# Editing a minibinder against a Haloferacaceae cupin

The target is a cupin domain-containing protein from Haloferacaceae.

Target sequence: MFGETAREGRTQGRTVMPEISSLGELESEPHAEVFETPRPRTVRLALDADERVPPHTHPGQDIVLHLVEGRVELTLDDETFELRPGELARFGGDCEISPRAVEPSTAVVVFAPADDD

Starting binder: QNKSYYSGNFSIRELESYIRYLRQSLLQYKRDKGGNYSENDPVIQDYLRQIKERIEELEKAKKQQ

All structures and binding outcomes here are computer predictions, not measurements.

## 1. K3Y and K33Q

Binder K3, in a loop, and K33, in helix 1, only graze target E96 and D116, respectively. Would K3Y with K33Q improve the starting design, our first template?

No, predicted binding is about the same, and the template stays. Neither new residue holds a steady contact, suggesting that these positions contribute little.

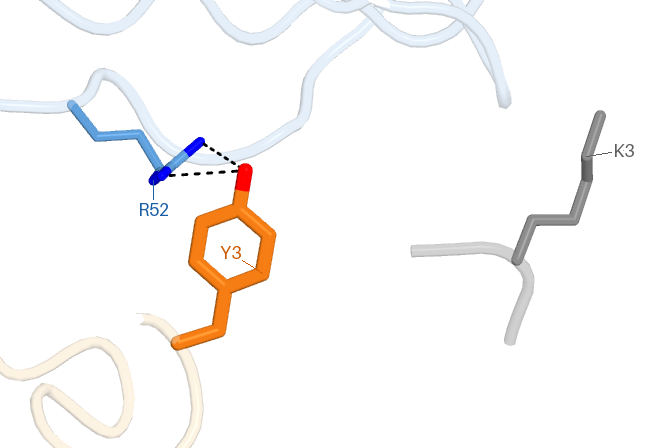
K3Y near target R52, with the old binder overlaid on the new pose, the old side chain gray, the new one orange and the target blue. Throughout, dashed lines are the polar contacts of just the one model drawn; some don't hold up in repeat predictions, and the text doesn't count them.

## 2. S25D and R31E

In helix 1, binder S25 hydrogen-bonds to target R41 and H58, while R31 rests on target P38. How do S25D and R31E change binding?

They sharply erode predicted binding and are dropped. No reliable pose emerges. Aspartate may fit serine's polar niche poorly, but the charge reversal at binder position 31 could also be responsible.

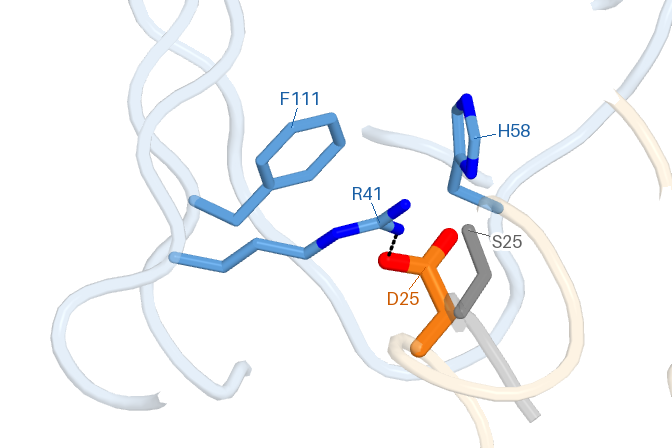
S25D with target R41, H58 and F111.

## 3. Q28H, R31L and Y47L

Binder Q28 brushes target P38 and R39, and R31 lies against that proline. In helix 2, Y47 packs on target H58 and P59 and hydrogen-bonds to the P59 backbone. If the template acquires Q28H, R31L and Y47L, which way does binding move?

Downward, most likely, so the template stays. The pose is uncertain. Losing tyrosine's ring and hydroxyl is one possible cause among the three edits.

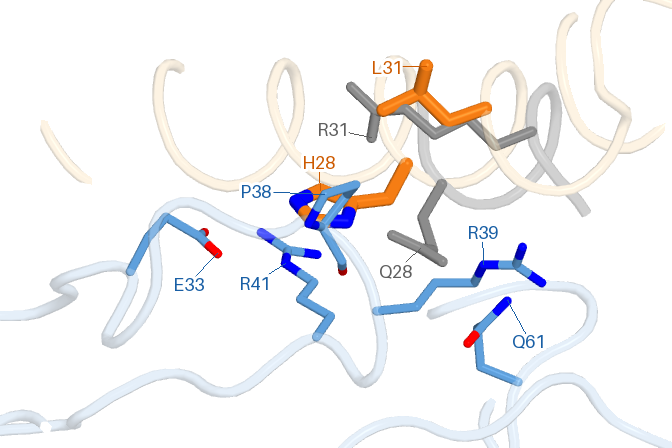
Q28H and R31L near target P38, R39 and R41.

## 4. R31D and Y47R

Binder R31 touches target P38, and Y47 covers target H58 and P59. Following R31D and Y47R, how does the binder compare?

It is predicted to bind worse, with no dependable pose, and is set aside. Steps 2 to 4 all replace binder R31, so it may matter, but it never changes alone.

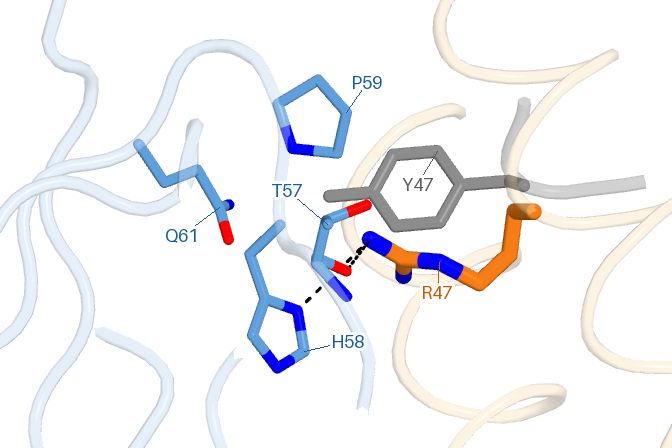
Y47R near target T57, H58 and P59.

## 5. D46E and R54Y

In helix 2, binder D46 hydrogen-bonds to target T57 and touches P59. Binder R54 packs on target P54 and hydrogen-bonds to the P55 backbone. Would swapping in D46E and R54Y help?

Yes, predicted binding improves, making this the template. Binder E46 still meets target P59 and Y54 meets target P54, though both hydrogen bonds disappear. Aromatic rings pack well on proline, which may explain the gain, but either edit could contribute.

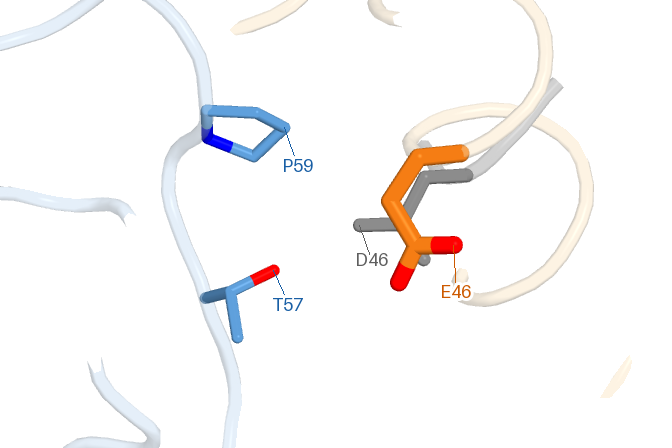
D46E with target T57 and P59.

## 6. Y47F and Y54G

Binder Y47 packs on target H58 and P59, bonding to the latter's backbone, while Y54 sits on target P54. What do Y47F and Y54G do to binding?

They weaken it in the prediction and are discarded. Binder F47 keeps the packing but loses the hydrogen bond, G54 makes no steady contact, and Y18 leaves target H31. Either the missing hydroxyl or the missing ring could be costly.

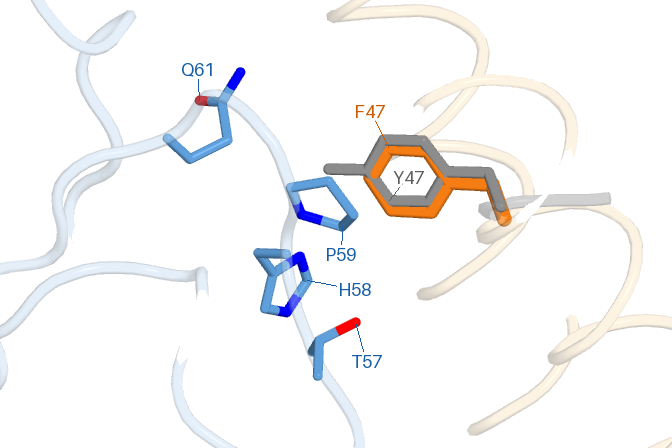
Y47F beside target H58 and P59.

## 7. K3R

Binder K3 has no lasting contact in this template. Where would K3R move binding?

Probably nowhere; the prediction stays flat and the template stands. Arginine keeps the charge and likewise finds no steady partner.

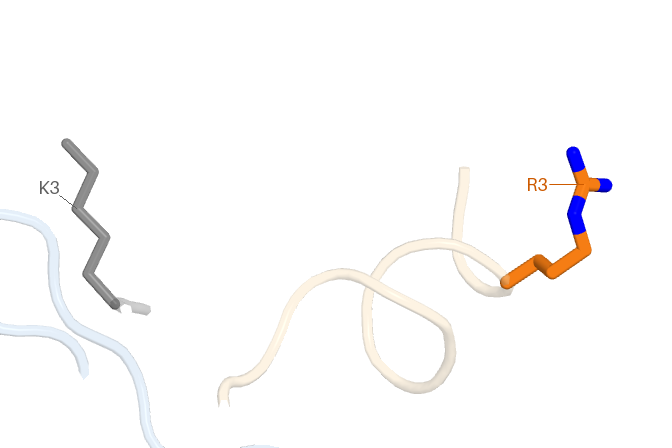
K3R, with the old binder overlaid on the new pose and no target residue close enough to draw.

## 8. K3R and Q24E

Binder K3 has no steady partner, while Q24 in helix 1 leans on target E33. How does a variant with K3R and Q24E compare?

It is predicted to bind better and becomes the template. Binder E24 now packs on target R41. Binder R13 also reaches target E29, while S17 and Q28 hydrogen-bond to target H31 and the P38 backbone, respectively. Since K3R alone is neutral, Q24E probably drives the gain, perhaps by settling helix 1 differently.

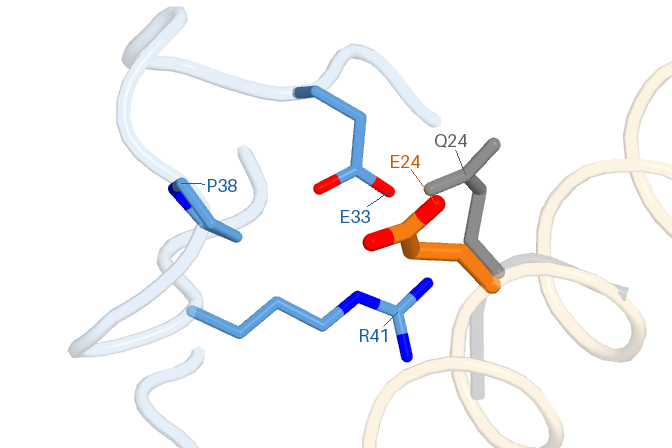
Q24E with target E33, P38 and R41.

## 9. Q28D

Binder Q28 packs on target P38 and R41 and hydrogen-bonds to the P38 backbone. Would Q28D improve the template?

No, it is a large predicted setback and is not kept. Binder D28 gains a salt bridge and a backbone hydrogen bond with target R39, but the contacts gained in step 8 vanish. The bridge may come at the expense of the rest of helix 1.

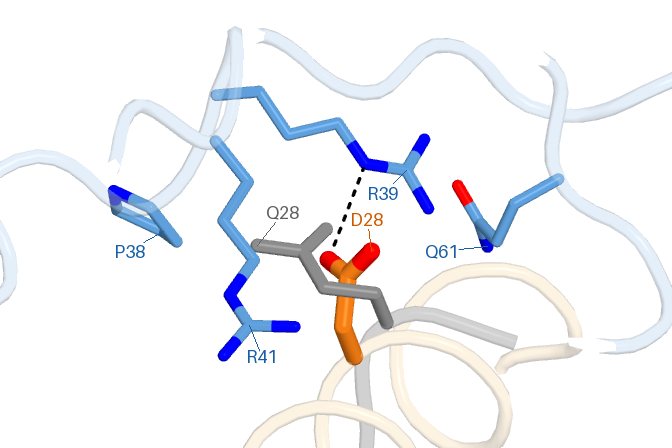
Q28D among target P38, R39 and R41.

## 10. Y18A and E24L

In helix 1, binder Y18 spreads across target P30, H31, V53 and P54, and E24 touches target R41. How do Y18A and E24L affect binding?

They boost predicted binding, and both carry forward. Binder A18 touches only target P54, and L24 skims target E33 and R41. The pose shifts: binder F10 gains packing on target R52 and P55, while E14 bonds to the R52 backbone and escapes the like charge of target E51. Removing a bulky ring may permit this fit, though the edits are not tested separately.

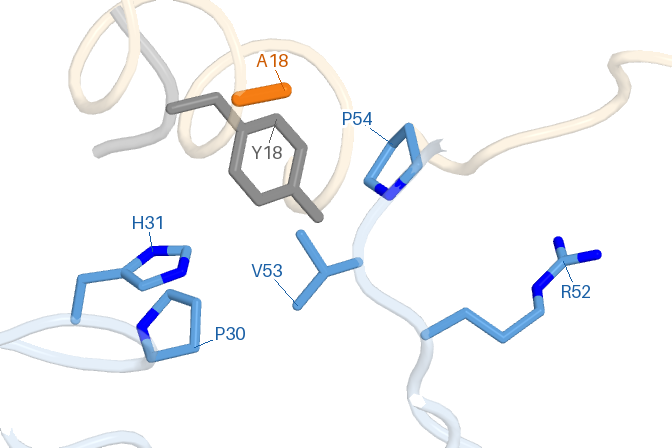
Y18A with target P30, H31, V53 and P54.

## 11. Q28D

Binder Q28 now packs only on target R41. If this template acquires Q28D, which way does binding go?

Upward, most likely, and the edit is kept. Binder D28 retains that packing and adds a salt bridge and a backbone hydrogen bond with target R39. Unlike in step 9, there is no bond to target P38 to surrender, so the shifted pose seems to accommodate the bridge at little cost.

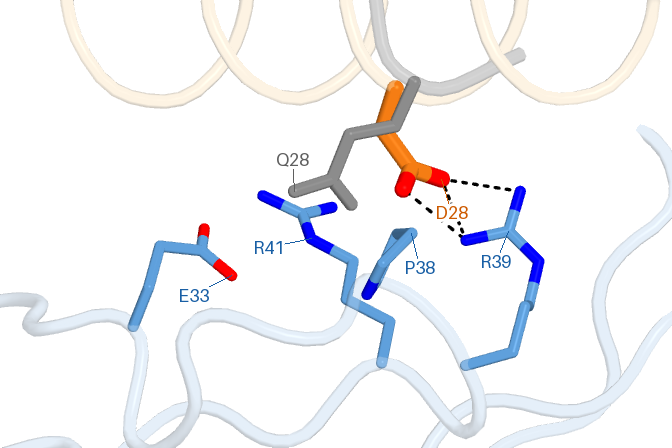
Q28D with target E33, P38, R39 and R41.

## 12. E46K and Q50E

Binder E46 rests on target P59. Binder Q50 packs on target T57 and hydrogen-bonds to its side chain and backbone. After E46K and Q50E, how does the binder compare?

It is predicted to bind far worse, so the template stays. Binder K46 touches target T57 and P59, and E50 keeps the hydrogen bonds but loses the packing. Binder D28 and Y47 also stop packing on target R41 and H58, respectively. Altered charges may unsettle this patch, but the contacts hardly explain so large a drop.

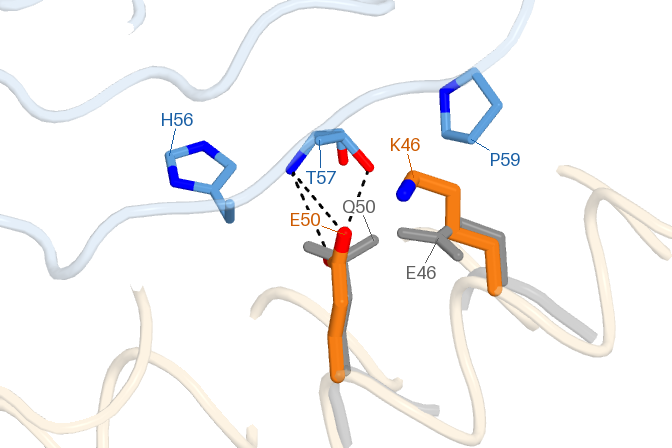
E46K and Q50E near target H56, T57 and P59.

## 13. R20A, Y21R and E46L

Binder R20 hydrogen-bonds to the target E29 backbone, Y21 nestles among target H31, V43, H56 and H58, and E46 touches target P59. Would R20A, Y21R and E46L make an improvement?

No, predicted binding falls steeply and the edits are dropped. No trustworthy pose remains. Putting a positive charge in tyrosine's histidine-lined pocket is a plausible cause, though the other edits may share the blame.

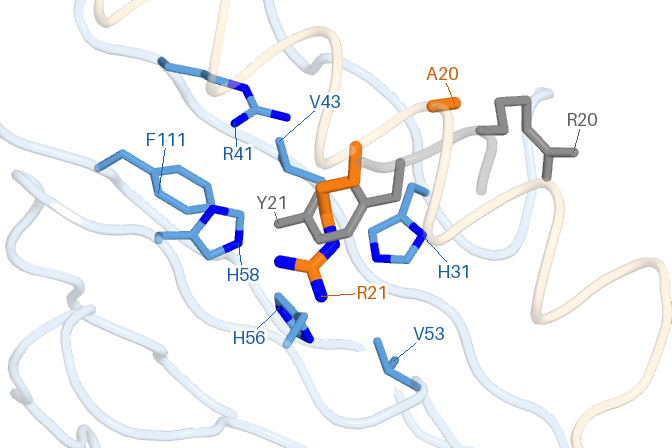
Y21R and R20A near target H31, V43, H56 and H58.

## 14. Y54L

In this template, binder Y54 packs on target P54 and hydrogen-bonds to the P55 backbone. How does Y54L change binding?

It greatly reduces predicted binding, so tyrosine stays. Leucine still touches the proline but cannot make the side-chain hydrogen bond. Despite new contacts elsewhere, binder D28 loses its bonds to target R39, and E14 stops packing on target P54. Tyrosine's ring and hydroxyl may steady the whole pose.

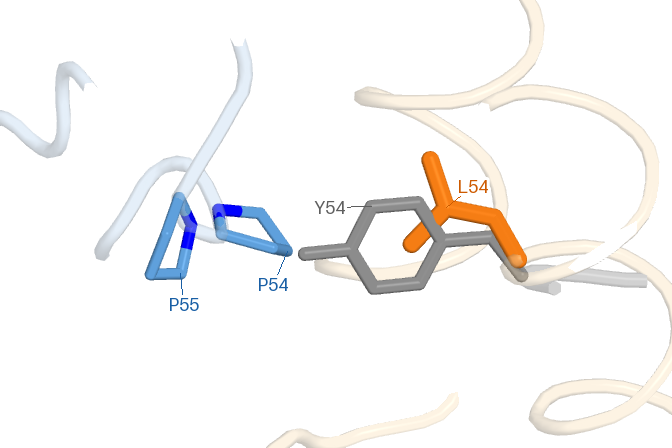
Y54L beside target P54 and P55.

## 15. S4K, S17G and E53F

Binder S17 packs on target P30, while S4 in the loop and E53 in helix 2 have no steady partners. With S4K, S17G and E53F, where would binding head?

Upward, the model predicts, and this becomes the template. Binder G17 only grazes target P30 and H31, K4 and F53 make no lasting contact, and D28 loses its backbone hydrogen bond to target R39. The contacts do not explain the gain.

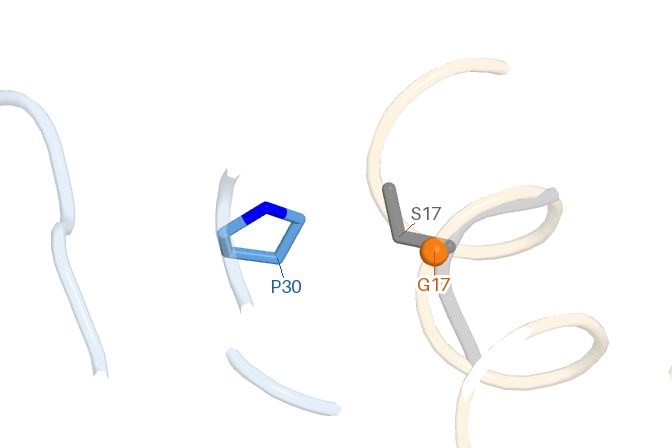
S17G next to target P30.

## 16. E14D and L22Y

Binder E14 forms a salt bridge with target R52, bonds to its backbone, and packs on it and P54. Binder L22 brushes target H56 and T57. How does the binder fare after E14D and L22Y?

Its predicted binding is far weaker, with no reliable pose, and the template stays. Aspartate may be too short for glutamate's contacts, or tyrosine too bulky for leucine's place.

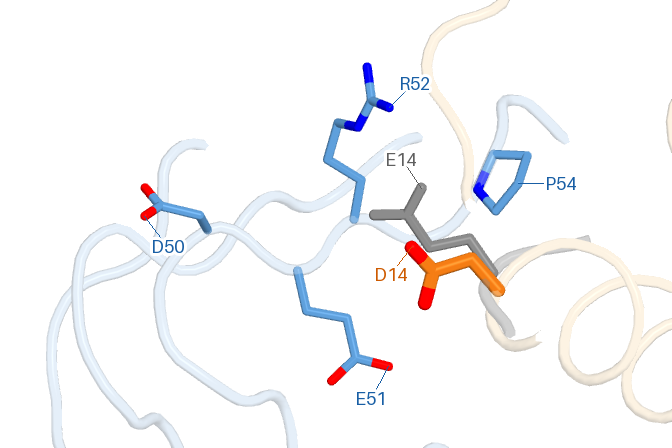
E14D near target E51, R52 and P54, with the variant overlaid on the earlier pose.

## 17. L22Y

Binder L22 sits just within reach of target H56 and T57. Would L22Y alone improve the template?

No, it is a major predicted setback and is discarded. Binder Y22 packs on target H56 and hydrogen-bonds to it and the P54 backbone. However, binder Y21 loses target H56, and E14 loses target P54. The new ring probably crowds out better contacts, which could account for step 16 without E14D.

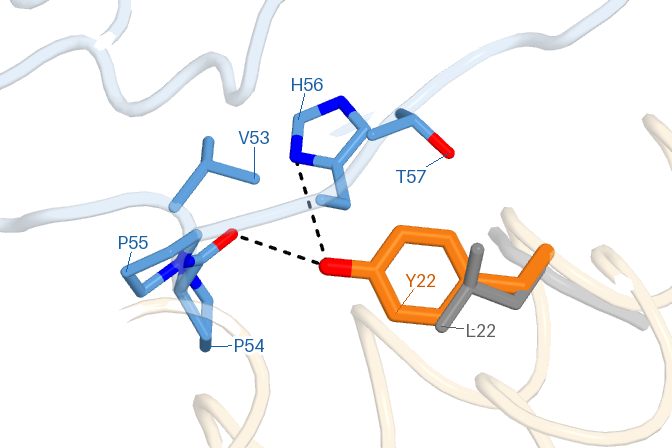
L22Y with target P54, H56 and T57.

## 18. E14K and D28Y

Binder E14 and D28 form salt bridges with target R52 and R39, respectively. What do E14K and D28Y do to binding?

They severely erode predicted binding and are not kept. The pose shifts as binder K14 pairs with target E29, D48 and E51, and Y28 packs on target P38 and R41. Both arginine bridges go, along with binder A18's contact with target P54. The new pairings apparently cannot make up for these losses.

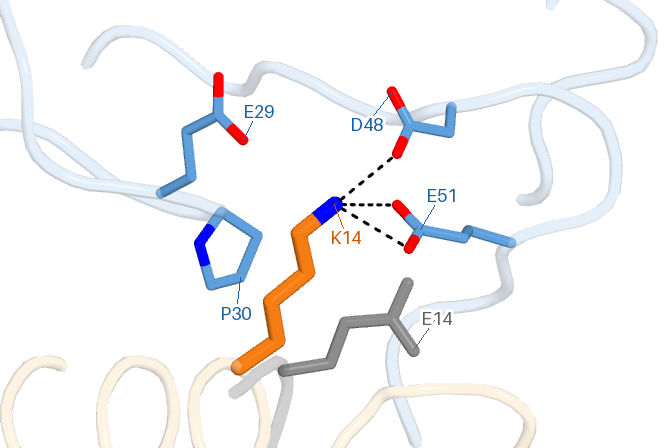
E14K with target E29, P30, D48 and E51, and the old binder overlaid on the new pose.

## What does this target want from a binder?

The best design comes from step 15, with a confident modelled interface and far better predicted binding than the start. It carries K3R, S4K, S17G, Y18A, Q24L, Q28D, D46E, E53F and R54Y.

Final binder: QNRKYYSGNFSIRELEGAIRYLRLSLLDYKRDKGGNYSENDPVIQEYLRQIKFYIEELEKAKKQQ

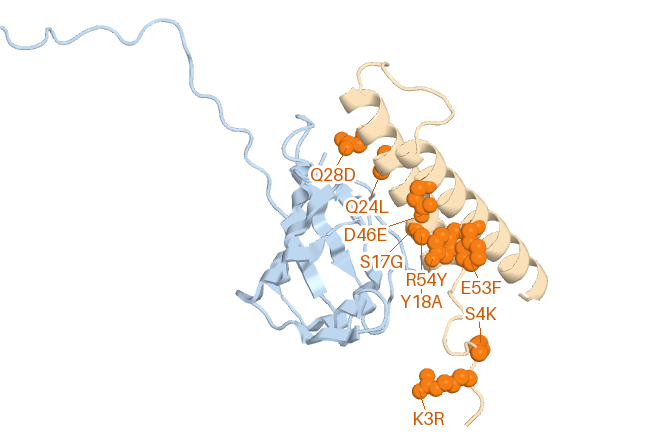
The final complex, with the target pale blue, the binder pale orange and the changed side chains as orange spheres.

The predictions favor aromatic side chains against the target's histidines and prolines. Binder Y21 sits among target H31, V43, H56 and H58, Y47 covers target H58 and P59, and F10 and Y54 meet target P54 and P55. The case for tyrosine is clearest at binder position 54, where it is replaced alone.

They also favor acids facing the target's arginines: binder E14 at target R52, and D28 and D32 at target R39, although D28 helps only in the later pose. Binder R13 complements target E29 and E51, while neutral, polar S25 and Q50 hydrogen-bond to target R41 and T57, respectively. Small residues at binder positions 17 and 18 accompany gains, always alongside other edits.

The predictions argue against tyrosine at binder position 22, leucine at 54 and, less certainly, charge changes at 14, 21, 25, 31, 46 and 50. A new hydrogen bond or salt bridge appears to help only when the surrounding contacts survive it.